# Mutating a nanobody against a bacterial methyltransferase

The starting design was a nanobody (VHH) seated against a methyltransferase from Alphaproteobacteria, with its CDR3 loop running along a target loop and CDR1, CDR2 and some framework alongside. All structures and outcomes here came from a prediction model rather than measurement, and real binding may differ.

Target sequence: MIVRDMTIGNARLILGDSYMVLPTLGWVDAIVTDPPYEFRAQGGGMYRAERKGMDQILEEGLADGFDHSIINPLLCGSVVVFCHNDQLPKLLPYLDGSFERQAVCIWRKKNPQPVANKHYRPVMEFYVHAWNRGHHPHGTLDDLDRMIVAMSPRGEAKFGHATVKPDAVMDKIIRNVAPGVVCDPFMGTGSTGVAALKAGRRFIGIENNPAHFETAIGRIREIASAMEVAA

Starting nanobody: QWQLVESGGGLVQAGGSLRLSCTASGFSLSTRAMAWYRQTAGNEREWVAFISPGGYTLYAKSVKGRFTISRDNAKNTVYLQMNSLKPEDTAVYYCATIGRAFEPGAGQHWGQGTPVTVSS

Co-folded model of the target and the binder:
């Protein structure tokens, strides 16, 4: 269900359930997202039942695979998904079966936390870029590196929240995805949208948390205003 | 003003072949994903095949290996080559656009359909 739907410049921001909303938005060139951990736990069951009237393309195209209705080659030409190491065993086979090509990429933190938590020190974050023909990665040779080294954001963010992914990482990812519309079905406070607008892309963001949505609105308005002044 | 027109349907014996065409007028197919669906009486439309703007294709399990979707952007046309036809393939076949975000008329556009009958 869509609770709010608003447009700010080249951005469309939607407060709603991404599993219900995304299939109604039409084709996008790239989905760029950091999905919640339970993303893979929502596959199949309830969503299949509630989506009985859903476009059969989605079900038939994924019938033998991992049921991830958000990550669907029938809705987009390419995808970038942030994930944890523990998610790779299910995510990589799904993407390999759903897209023609994929690459595992990393953000290496310059300032990793000084703890190990009974494990290896968490010095990097993973994201996987998968694409079909016509939507291959773009960028300079340096932009096409599978690793980017950047500082993890610290302290209070401008809007009262710490930014999880640094601007440099998001800007690189947006340069890497094929031109066109970028969608983040789990946009949180809007970091993907900020990067997309800075790059002159059209953006669609979906978030179901009202507080995060209000923060995203503020950030998107700020970047849209800054771009008007620079023009 | 925007129209999709299917053609090429008809009566064919089991094991035979048909080629369906779907031509657009009033708009360009070149940046759009396209799909074929089919419908039997009393049932909902069933997805058959999909082709992306870049030419990537997907098929329903029931037709994979027998049907081929293709596109000719210069002719503003999408095709469905149907081989090794079975009586179960009897249906009215529709082509449809997959809408693009931020475009006018973002919903799916459908043709009027072309009937296909496969006799045993």
């Amino acid at each position: 269900m869509i609770v709010r739907d608003m447009t700010i410049g080249n951005a469309r921001l939607i407060l709603g359930d991404s599993y219900m909303v995304l299939p109604t938005l039409g084709w996008v060139d790239a989905i760029v997202t950091d999905p919640p951990y339970e993303f893979r736990a929502q596959g199949g069951g309830m969503y299949r039942a509630e989506r009985k009237g859903m476009d059969q393309i989605l079900e038939e195209g994924l019938a033998d695979g991992f049921d991830h209705s958000i990550i669907n080659p029938l809705l987009c030409g390419s995808v970038v998904v942030f994930c944890h190491n523990d998610q790779l065993p299910k995510l990589l086979p799904y993407l390999d079966g759903s897209f023609e090509r994929q690459a595992v990429c990393i953000w290496r933190k310059k300032n990793p936390q000084p703890v190990a938590n009974k494990h290896y020190r968490p010095v990097m974050e993973f994201y996987v870029h998968a694409w079909n023909r016509g939507h291959h990665p773009h960028g300079t040779l340096d932009d096409l590196d599978r690793m980017i080294v950047a500082m993890s954001p610290r302290g209070e963010a401008k809007f009262g929240h710490a930014t999880v992914k640094p601007d440099a990482v998001m800007d690189k990812i947006i340069r890497n995805v094929a031109p066109g519309v970028v969608c983040d079905p789990f946009m949180g406070t809007g970091s993907t949208g900020v990067a997309a607008l800075k790059a002159g892309r059209r953006f669609i963001g979906i978030e179901n948390n009202p507080a995060h949505f209000e923060t995203a609105i503020g950030r998107i308005r700020e970047i849209a205003s800054a771009m008007e002044v620079a023009a | 003003q925007w129209q999709l027109v299917e053609s090429g349907g008809g009566l064919v014996q089991a094991g035979g072949s048909l080629r369906l065409s779907c031509t657009a007028s009033g708009f360009s197919l070149s940046t759009r994903a396209m799909a074929w669906y089919r419908q039997t009486a009393g049932n909902e439309r069933e997805w058959v095949a999909f082709i992306s703007p870049g030419g990537y294709t997907l098929y329903a399990k029931s037709v994979k290996g027998r049907f081929t979707i293709s596109r000719d952007n210069a002719k503003n046309t999408v095709y469905l080559q149907m081989n090794s036809l079975k009586p179960e393939d009897t249906a009215v076949y529709y082509c449809a656009t997959i809408g693009r975000a931020f475009e006018p008329g973002a919903g799916q556009h459908w043709g009027q359909g072309t009937p296909v009958t496969v006799s045993s």

Residues are numbered sequentially along each chain, not by an antibody scheme. The binder's Ala33, Phe50, Pro53 and Arg100 gathered around the target's Trp27, whose backbone hydrogen-bonded to those of binder Gly99 and Ala101. Arg100 also formed a salt bridge with target Asp29. Binder Glu46, Trp47, Tyr56, Leu58 and Phe102 completed the footprint. Each round mutated the working design, meaning the best one so far.

## Round 1: Tyr56→Phe

For the Tyr56→Phe variant, predicted binding stayed about the same. This CDR2 tyrosine lay against target Glu100 and Asn132, and phenylalanine kept both contacts while adding Pro73. The hydroxyl apparently contributed little in this pose. The working design kept Tyr56.

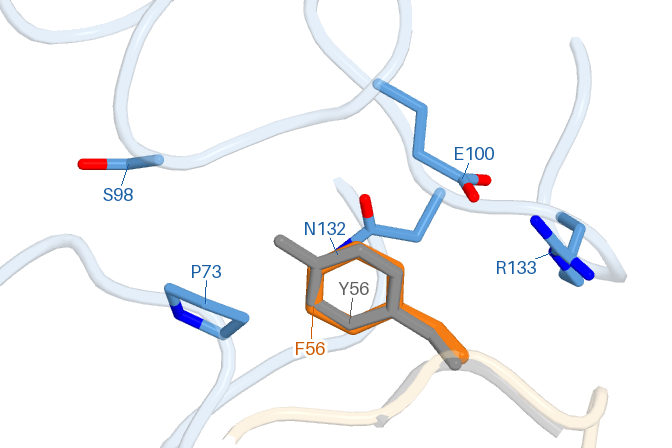
Tyr56→Phe near target Pro73, Glu100 and Asn132, with the old side chain gray, the new one orange and target residues blue. Here and below, any dashes link polar atoms that lie close in one sampled model; some don't hold up in repeat predictions, and the text doesn't count them.

## Round 2: Ala101→Leu

Against Ala101→Leu, the working design remained the far better predicted binder. Ala101, in CDR3, had paired its backbone with that of target Trp27, whereas the leucine variant could not be placed reliably. Backbone pairing draws two chains close, which probably left too little room for leucine.

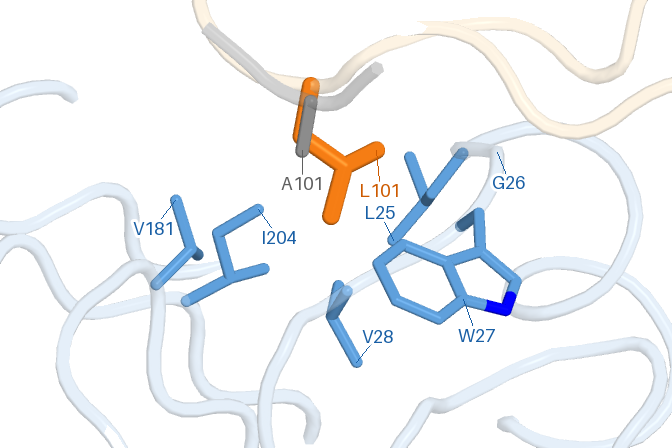
Ala101→Leu beside target Leu25, Gly26, Trp27 and Val28.

## Round 3: Phe50→Val

Predicted affinity after Phe50→Val turned out far lower. The CDR2 phenylalanine had rested on target Trp27 and Leu74, and with valine no dependable pose emerged. Valine is hydrophobic too, but likely too short to span what the ring covered.

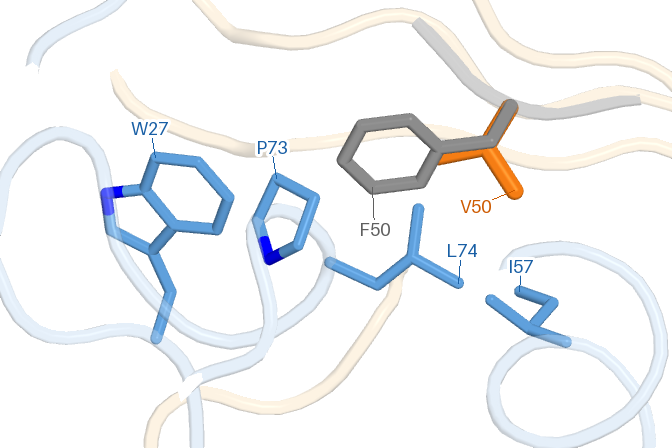
Phe50→Val, overlaid on the earlier pose, with target Trp27, Pro73 and Leu74.

## Round 4: Phe50→Thr

Set against the working design, Phe50→Thr underperformed in modelled binding. The ring's contacts with target Trp27 and Leu74 again gave way to an uncertain placement. A small polar side chain seems a poor partner for those nonpolar groups, though the contacts did not explain why it cost less than valine.

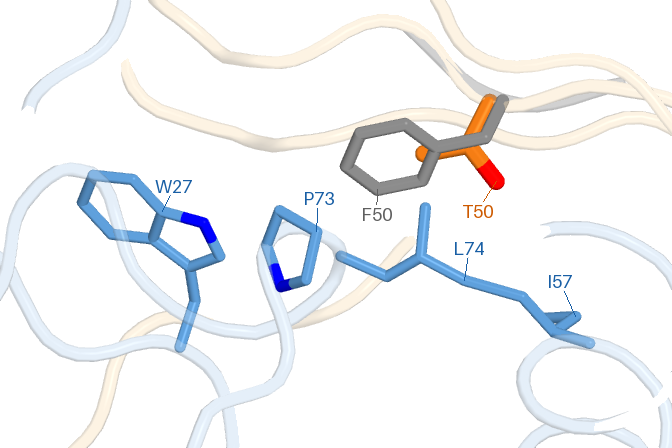
Phe50→Thr near target Trp27, Pro73 and Leu74.

## Round 5: Ala101→Tyr

With Ala101→Tyr introduced, the computed verdict was a large impairment of binding. The model found no convincing arrangement to replace the one in which alanine bonded to the backbone of target Trp27. As with leucine, crowding was the likely cause.

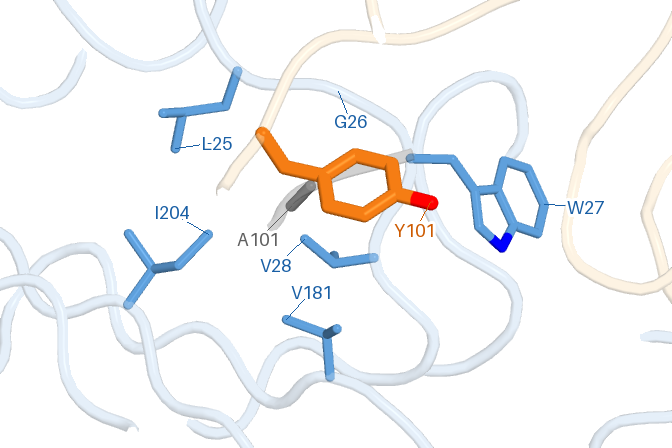
Ala101→Tyr among target Gly26, Trp27, Val181 and Ile204.

## Round 6: Phe50→Met

For the Phe50→Met variant, expected binding deteriorated, and the pose was unreliable. Methionine is large and nonpolar, but its flexible chain probably could not reproduce the flat, rigid surface that phenylalanine offered target Trp27 and Leu74. The starting nanobody remained the working design.

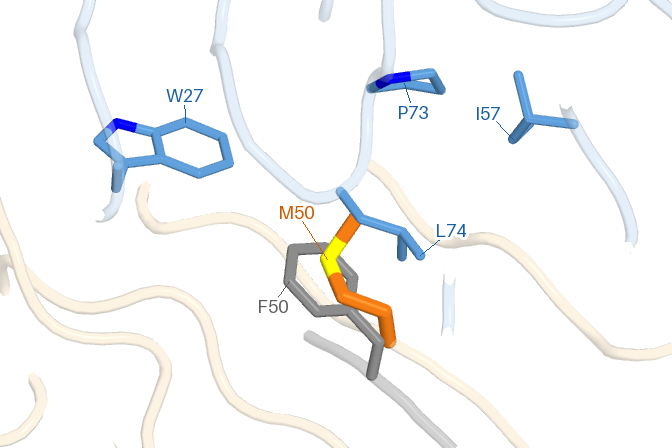
Phe50→Met with target Trp27, Ile57, Pro73 and Leu74.

## Round 7: Phe102→Gly

With Phe102→Gly, the working design was outperformed as a predicted binder. The CDR3 phenylalanine had covered target Arg12, Val181, Arg202, Phe203 and Ile204. Glycine gave up that packing, but its backbone hydrogen-bonded to target Arg202, as did the backbone of binder Ala101.

Elsewhere, binder Ile98 reached target Leu75, and binder Trp47 traded its contacts with target Gln56 for Leu74. Glycine's flexibility may have let the loop settle differently, repaying the loss of the ring. This variant became the working design.

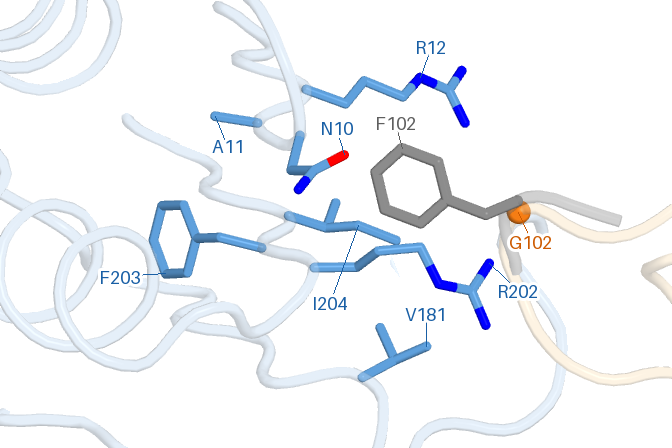
Phe102→Gly facing target Arg12, Val181, Arg202, Phe203 and Ile204.

## Round 8: Gly99→Ile + Ala101→Asn

Computed affinity following Gly99→Ile + Ala101→Asn came out much lower. Both original CDR3 residues had paired with the backbone of target Trp27, and Ala101 had also touched target Leu25, Gly26 and Arg202. The variant had no trustworthy pose. Added bulk plausibly obstructed the pairing, but the blame could not be divided between the mutations.

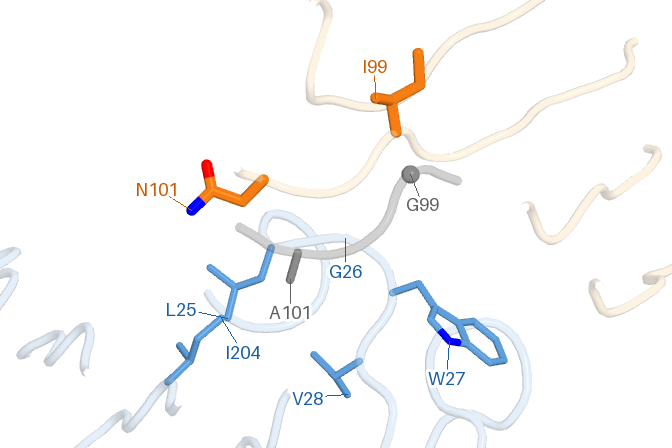
Gly99→Ile + Ala101→Asn, superimposed on the earlier pose, beside target Leu25, Gly26 and Trp27.

## Round 9: Ala33→Tyr + Gly102→Phe

In predicted binding, Ala33→Tyr + Gly102→Phe stood above the working design. Tyr33, in CDR1, leaned on target Trp27 as alanine had, and Phe102 regained its patch around target Val181 and Ile204. The pose shifted: binder Tyr56 gained a hydrogen bond to target Asn132, and binder Arg100 met target Trp27. Meanwhile binder Pro53 left that tryptophan, and binder Ala101 lost target Gly26 and Arg202.

With Phe102 restored, this variant differed from the start only by Tyr33, so its advantage over the start belonged to that residue. An aromatic ring presumably offers tryptophan more surface than a methyl group does. Both mutations were carried forward.

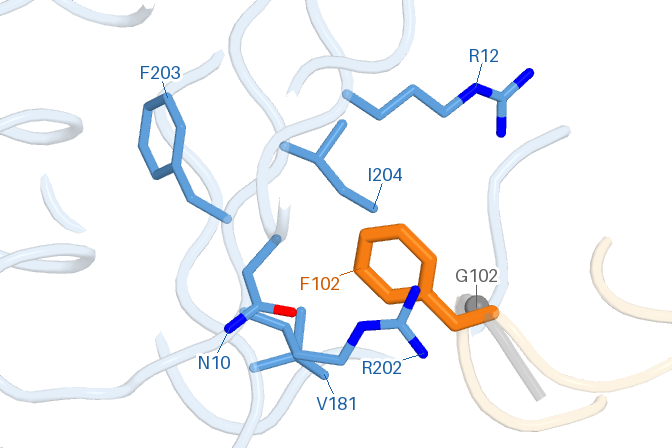
Gly102→Phe with target Arg12, Val181, Arg202, Phe203 and Ile204.

## Round 10: Tyr33→Ile + Ala106→Pro

The verdict on Tyr33→Ile + Ala106→Pro was a severe loss of predicted binding. Ile33 still contacted target Trp27. In CDR3, Ala106 had grazed target Thr24, Leu25 and Gly26, while proline made no consistent contact. The pose moved, and binder Ile98 lost target Leu75. Removing the aromatic ring, restricting the loop's backbone, or both could have been responsible.

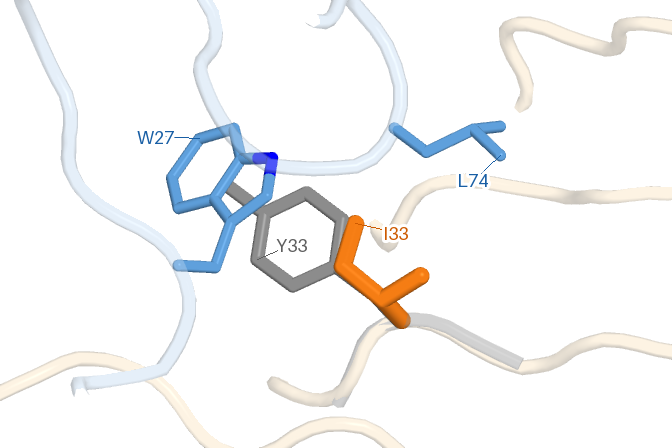
Tyr33→Ile near target Trp27 and Leu74, with the old binder overlaid on the new pose.

## Round 11: Ile98→Met + Gln108→Phe

For the Ile98→Met + Gln108→Phe variant, modelled binding persisted roughly unchanged. So did the contacts of these CDR3 positions: methionine lay against target Gly26, Trp27 and Leu75 as isoleucine had, and residue 108 only brushed target Pro23 either way. The pair seemed tolerated but was not adopted.

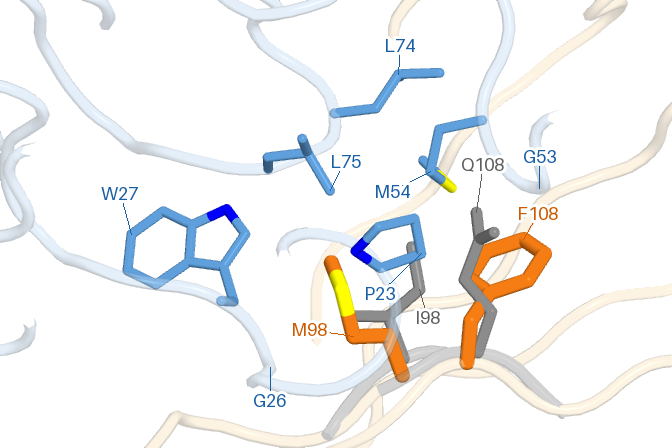
Ile98→Met + Gln108→Phe near target Pro23, Gly26, Trp27 and Leu75, with the old binder placed on the new pose.

## Round 12: Ala106→Asn

Compared with Ala106→Asn, the working design was expected to bind far better. Alanine had only skimmed target Thr24, Leu25 and Gly26, yet asparagine left the model unsure where the nanobody sat. A larger polar group may not have fitted, or may have disturbed the shape of CDR3. Light contact did not make this position free to change.

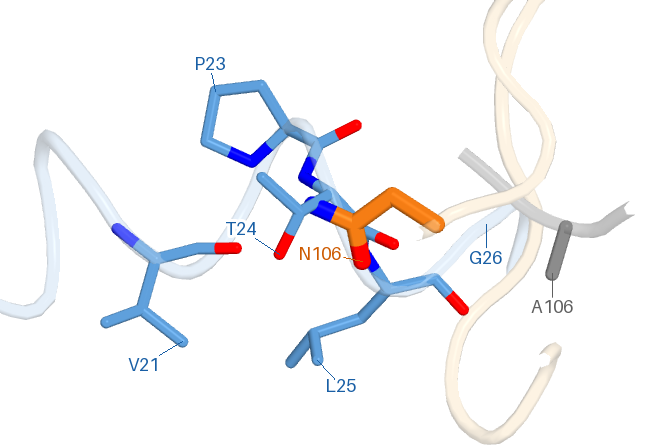
Ala106→Asn, overlaid on the earlier pose, beside target Thr24, Leu25 and Gly26.

## Round 13: Gly107→Pro

Predicted affinity after Gly107→Pro fell steeply. This CDR3 glycine had made glancing contact with target Pro23, Thr24 and Gly26, and the proline variant yielded no reliable complex. Glycine allows backbone angles that proline's ring forbids, so the loop may have lost a conformation it needed.

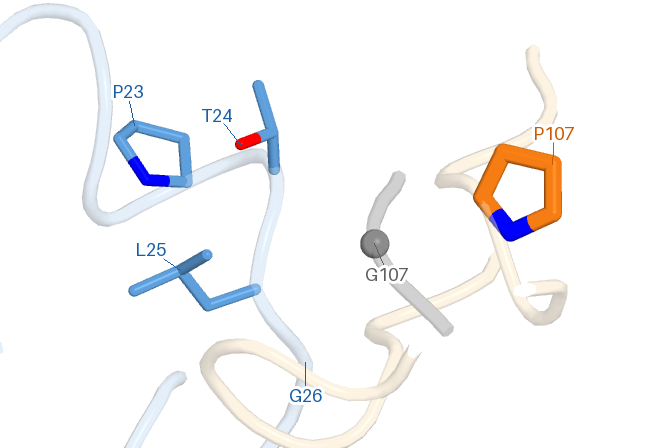
Gly107→Pro, set onto the earlier pose, near target Pro23, Thr24 and Gly26.

## Round 14: Met34→Thr

Ranked on computed binding, Met34→Thr outperformed the working design. Met34, in CDR1, had no persistent target contact, and threonine only just reached target Leu74. The binder's framework residue Tyr37, however, now packed against that leucine.

Position 34 usually points into a nanobody's core, so the effect may have been indirect, with a smaller side chain adjusting how neighbouring residues met the target. Thr34 joined the working design.

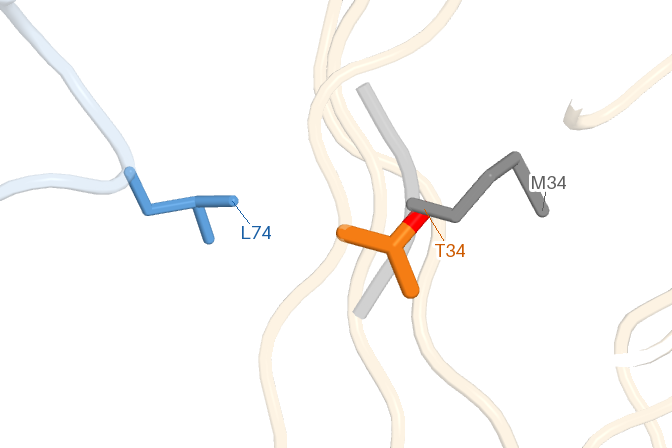
Met34→Thr with target Leu74.

## Round 15: Arg100→Gly

Once Arg100→Gly was introduced, the predicted result was badly impaired binding. The CDR3 arginine had formed a salt bridge with target Asp29, whereas glycine merely grazed target Trp27. Binder Tyr37 also lost target Leu74, and binder Gln108 lost a backbone hydrogen bond to target Pro23. Removing the charge pair probably cost an anchor, and glycine may have loosened the loop too.

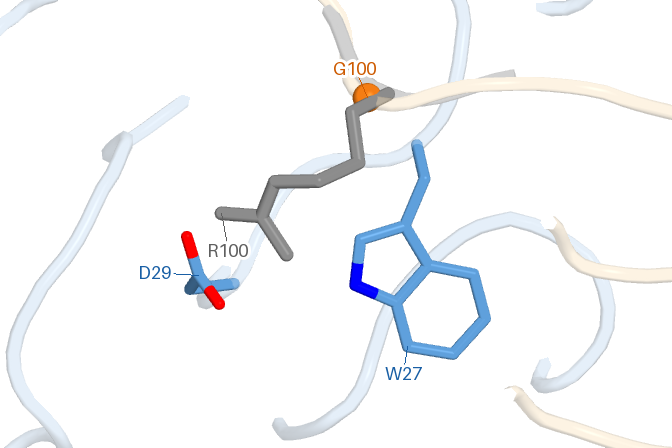
Arg100→Gly beside target Trp27 and Asp29.

## Round 16: Ala101→Lys

Ala101→Lys left the working design the better predicted binder by a wide margin. Alanine had nestled against target Gly26 while bonding to the backbone of target Trp27, and the lysine variant could not be positioned with confidence. With aliphatic, aromatic and charged replacements all faring poorly, size looked like the shared problem.

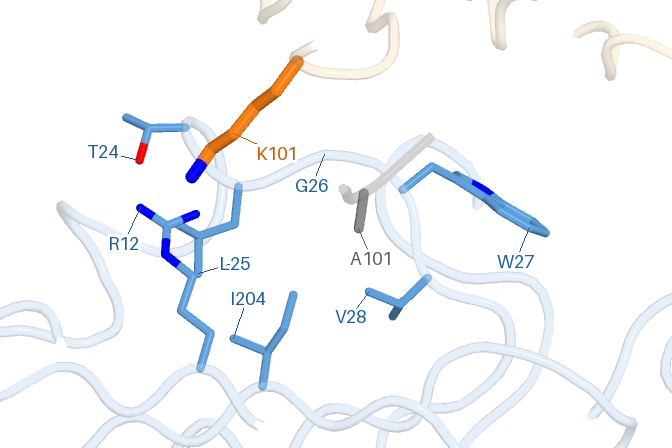
Ala101→Lys, superimposed on the earlier pose, among target Leu25, Gly26, Trp27 and Ile204.

## Round 17: Gly99→Tyr + Ala101→Ser

For the Gly99→Tyr + Ala101→Ser variant, expected binding deteriorated sharply. Both residues kept their backbone bonds to target Trp27, and serine replaced alanine's packing with hydrogen bonds to the backbone of target Leu25, Gly26 and Trp27. But the pose shifted, separating binder Tyr37 from target Leu74 and breaking the hydrogen bonds from binder Tyr56 to target Glu100 and from binder Gln108 to target Pro23.

New local bonds apparently did not offset the losses across the wider interface. Neither mutation was tested alone, and neither was kept.

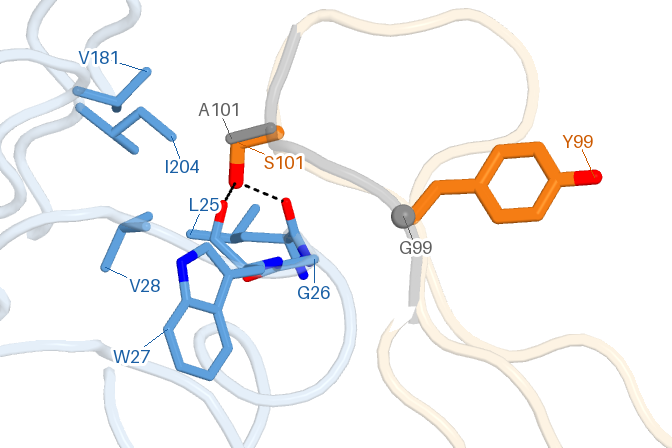
Gly99→Tyr + Ala101→Ser along target Leu25, Gly26, Trp27 and Val28.

## The resulting design: Ala33→Tyr + Met34→Thr

The best design of the series was the one from round 14. It differed from the start by Ala33→Tyr + Met34→Thr, ranked far above it in predicted binding, and had a confidently modelled interface.

Final nanobody: QWQLVESGGGLVQAGGSLRLSCTASGFSLSTRYTAWYRQTAGNEREWVAFISPGGYTLYAKSVKGRFTISRDNAKNTVYLQMNSLKPEDTAVYYCATIGRAFEPGAGQHWGQGTPVTVSS

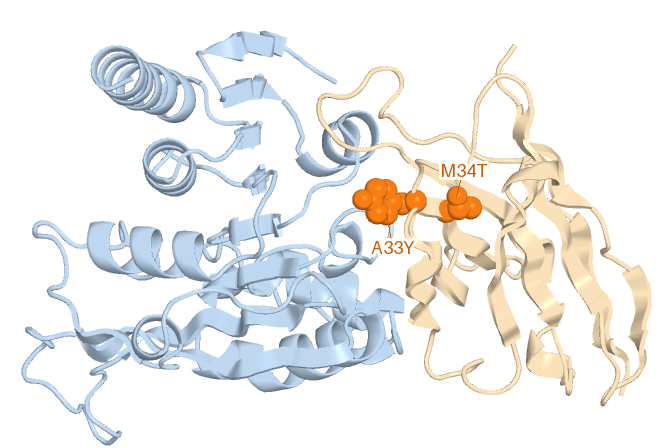
The whole final complex, with the target pale blue, the binder pale orange and the side chains from Ala33→Tyr + Met34→Thr as orange spheres.

## What this target wants from a binder

The predictions favored aromatic and nonpolar packing around the target's Trp27, Pro73 and Leu74, supplied by binder Tyr33, Tyr37, Trp47, Phe50, Leu58 and Ile98. Tyrosine was preferred to alanine at binder position 33, threonine to methionine at 34, and phenylalanine to valine, threonine or methionine at 50.

In CDR3, they favored small Gly99 and Ala101 paired with the backbone of target Trp27, with a positive Arg100 between them reaching target Asp29. The final interface also linked binder Tyr56 to target Glu100 and Asn132, binder Lys61 to target Asp96, and the backbone of binder Gln108 to target Pro23.

Some binder positions allowed latitude where tested. Phe56 was about neutral, as was Met98 together with Phe108. Position 102 could either pack a ring against the target or, as glycine, bond through its backbone, though glycine was never tried alongside Tyr33.

The predictions argued against enlarging binder Ala101, alone or together with Gly99, and against removing the Phe50 ring or the Arg100 side chain. They also disfavored asparagine at 106 and proline at 107, where the original alanine and glycine were preferred despite hardly touching the target.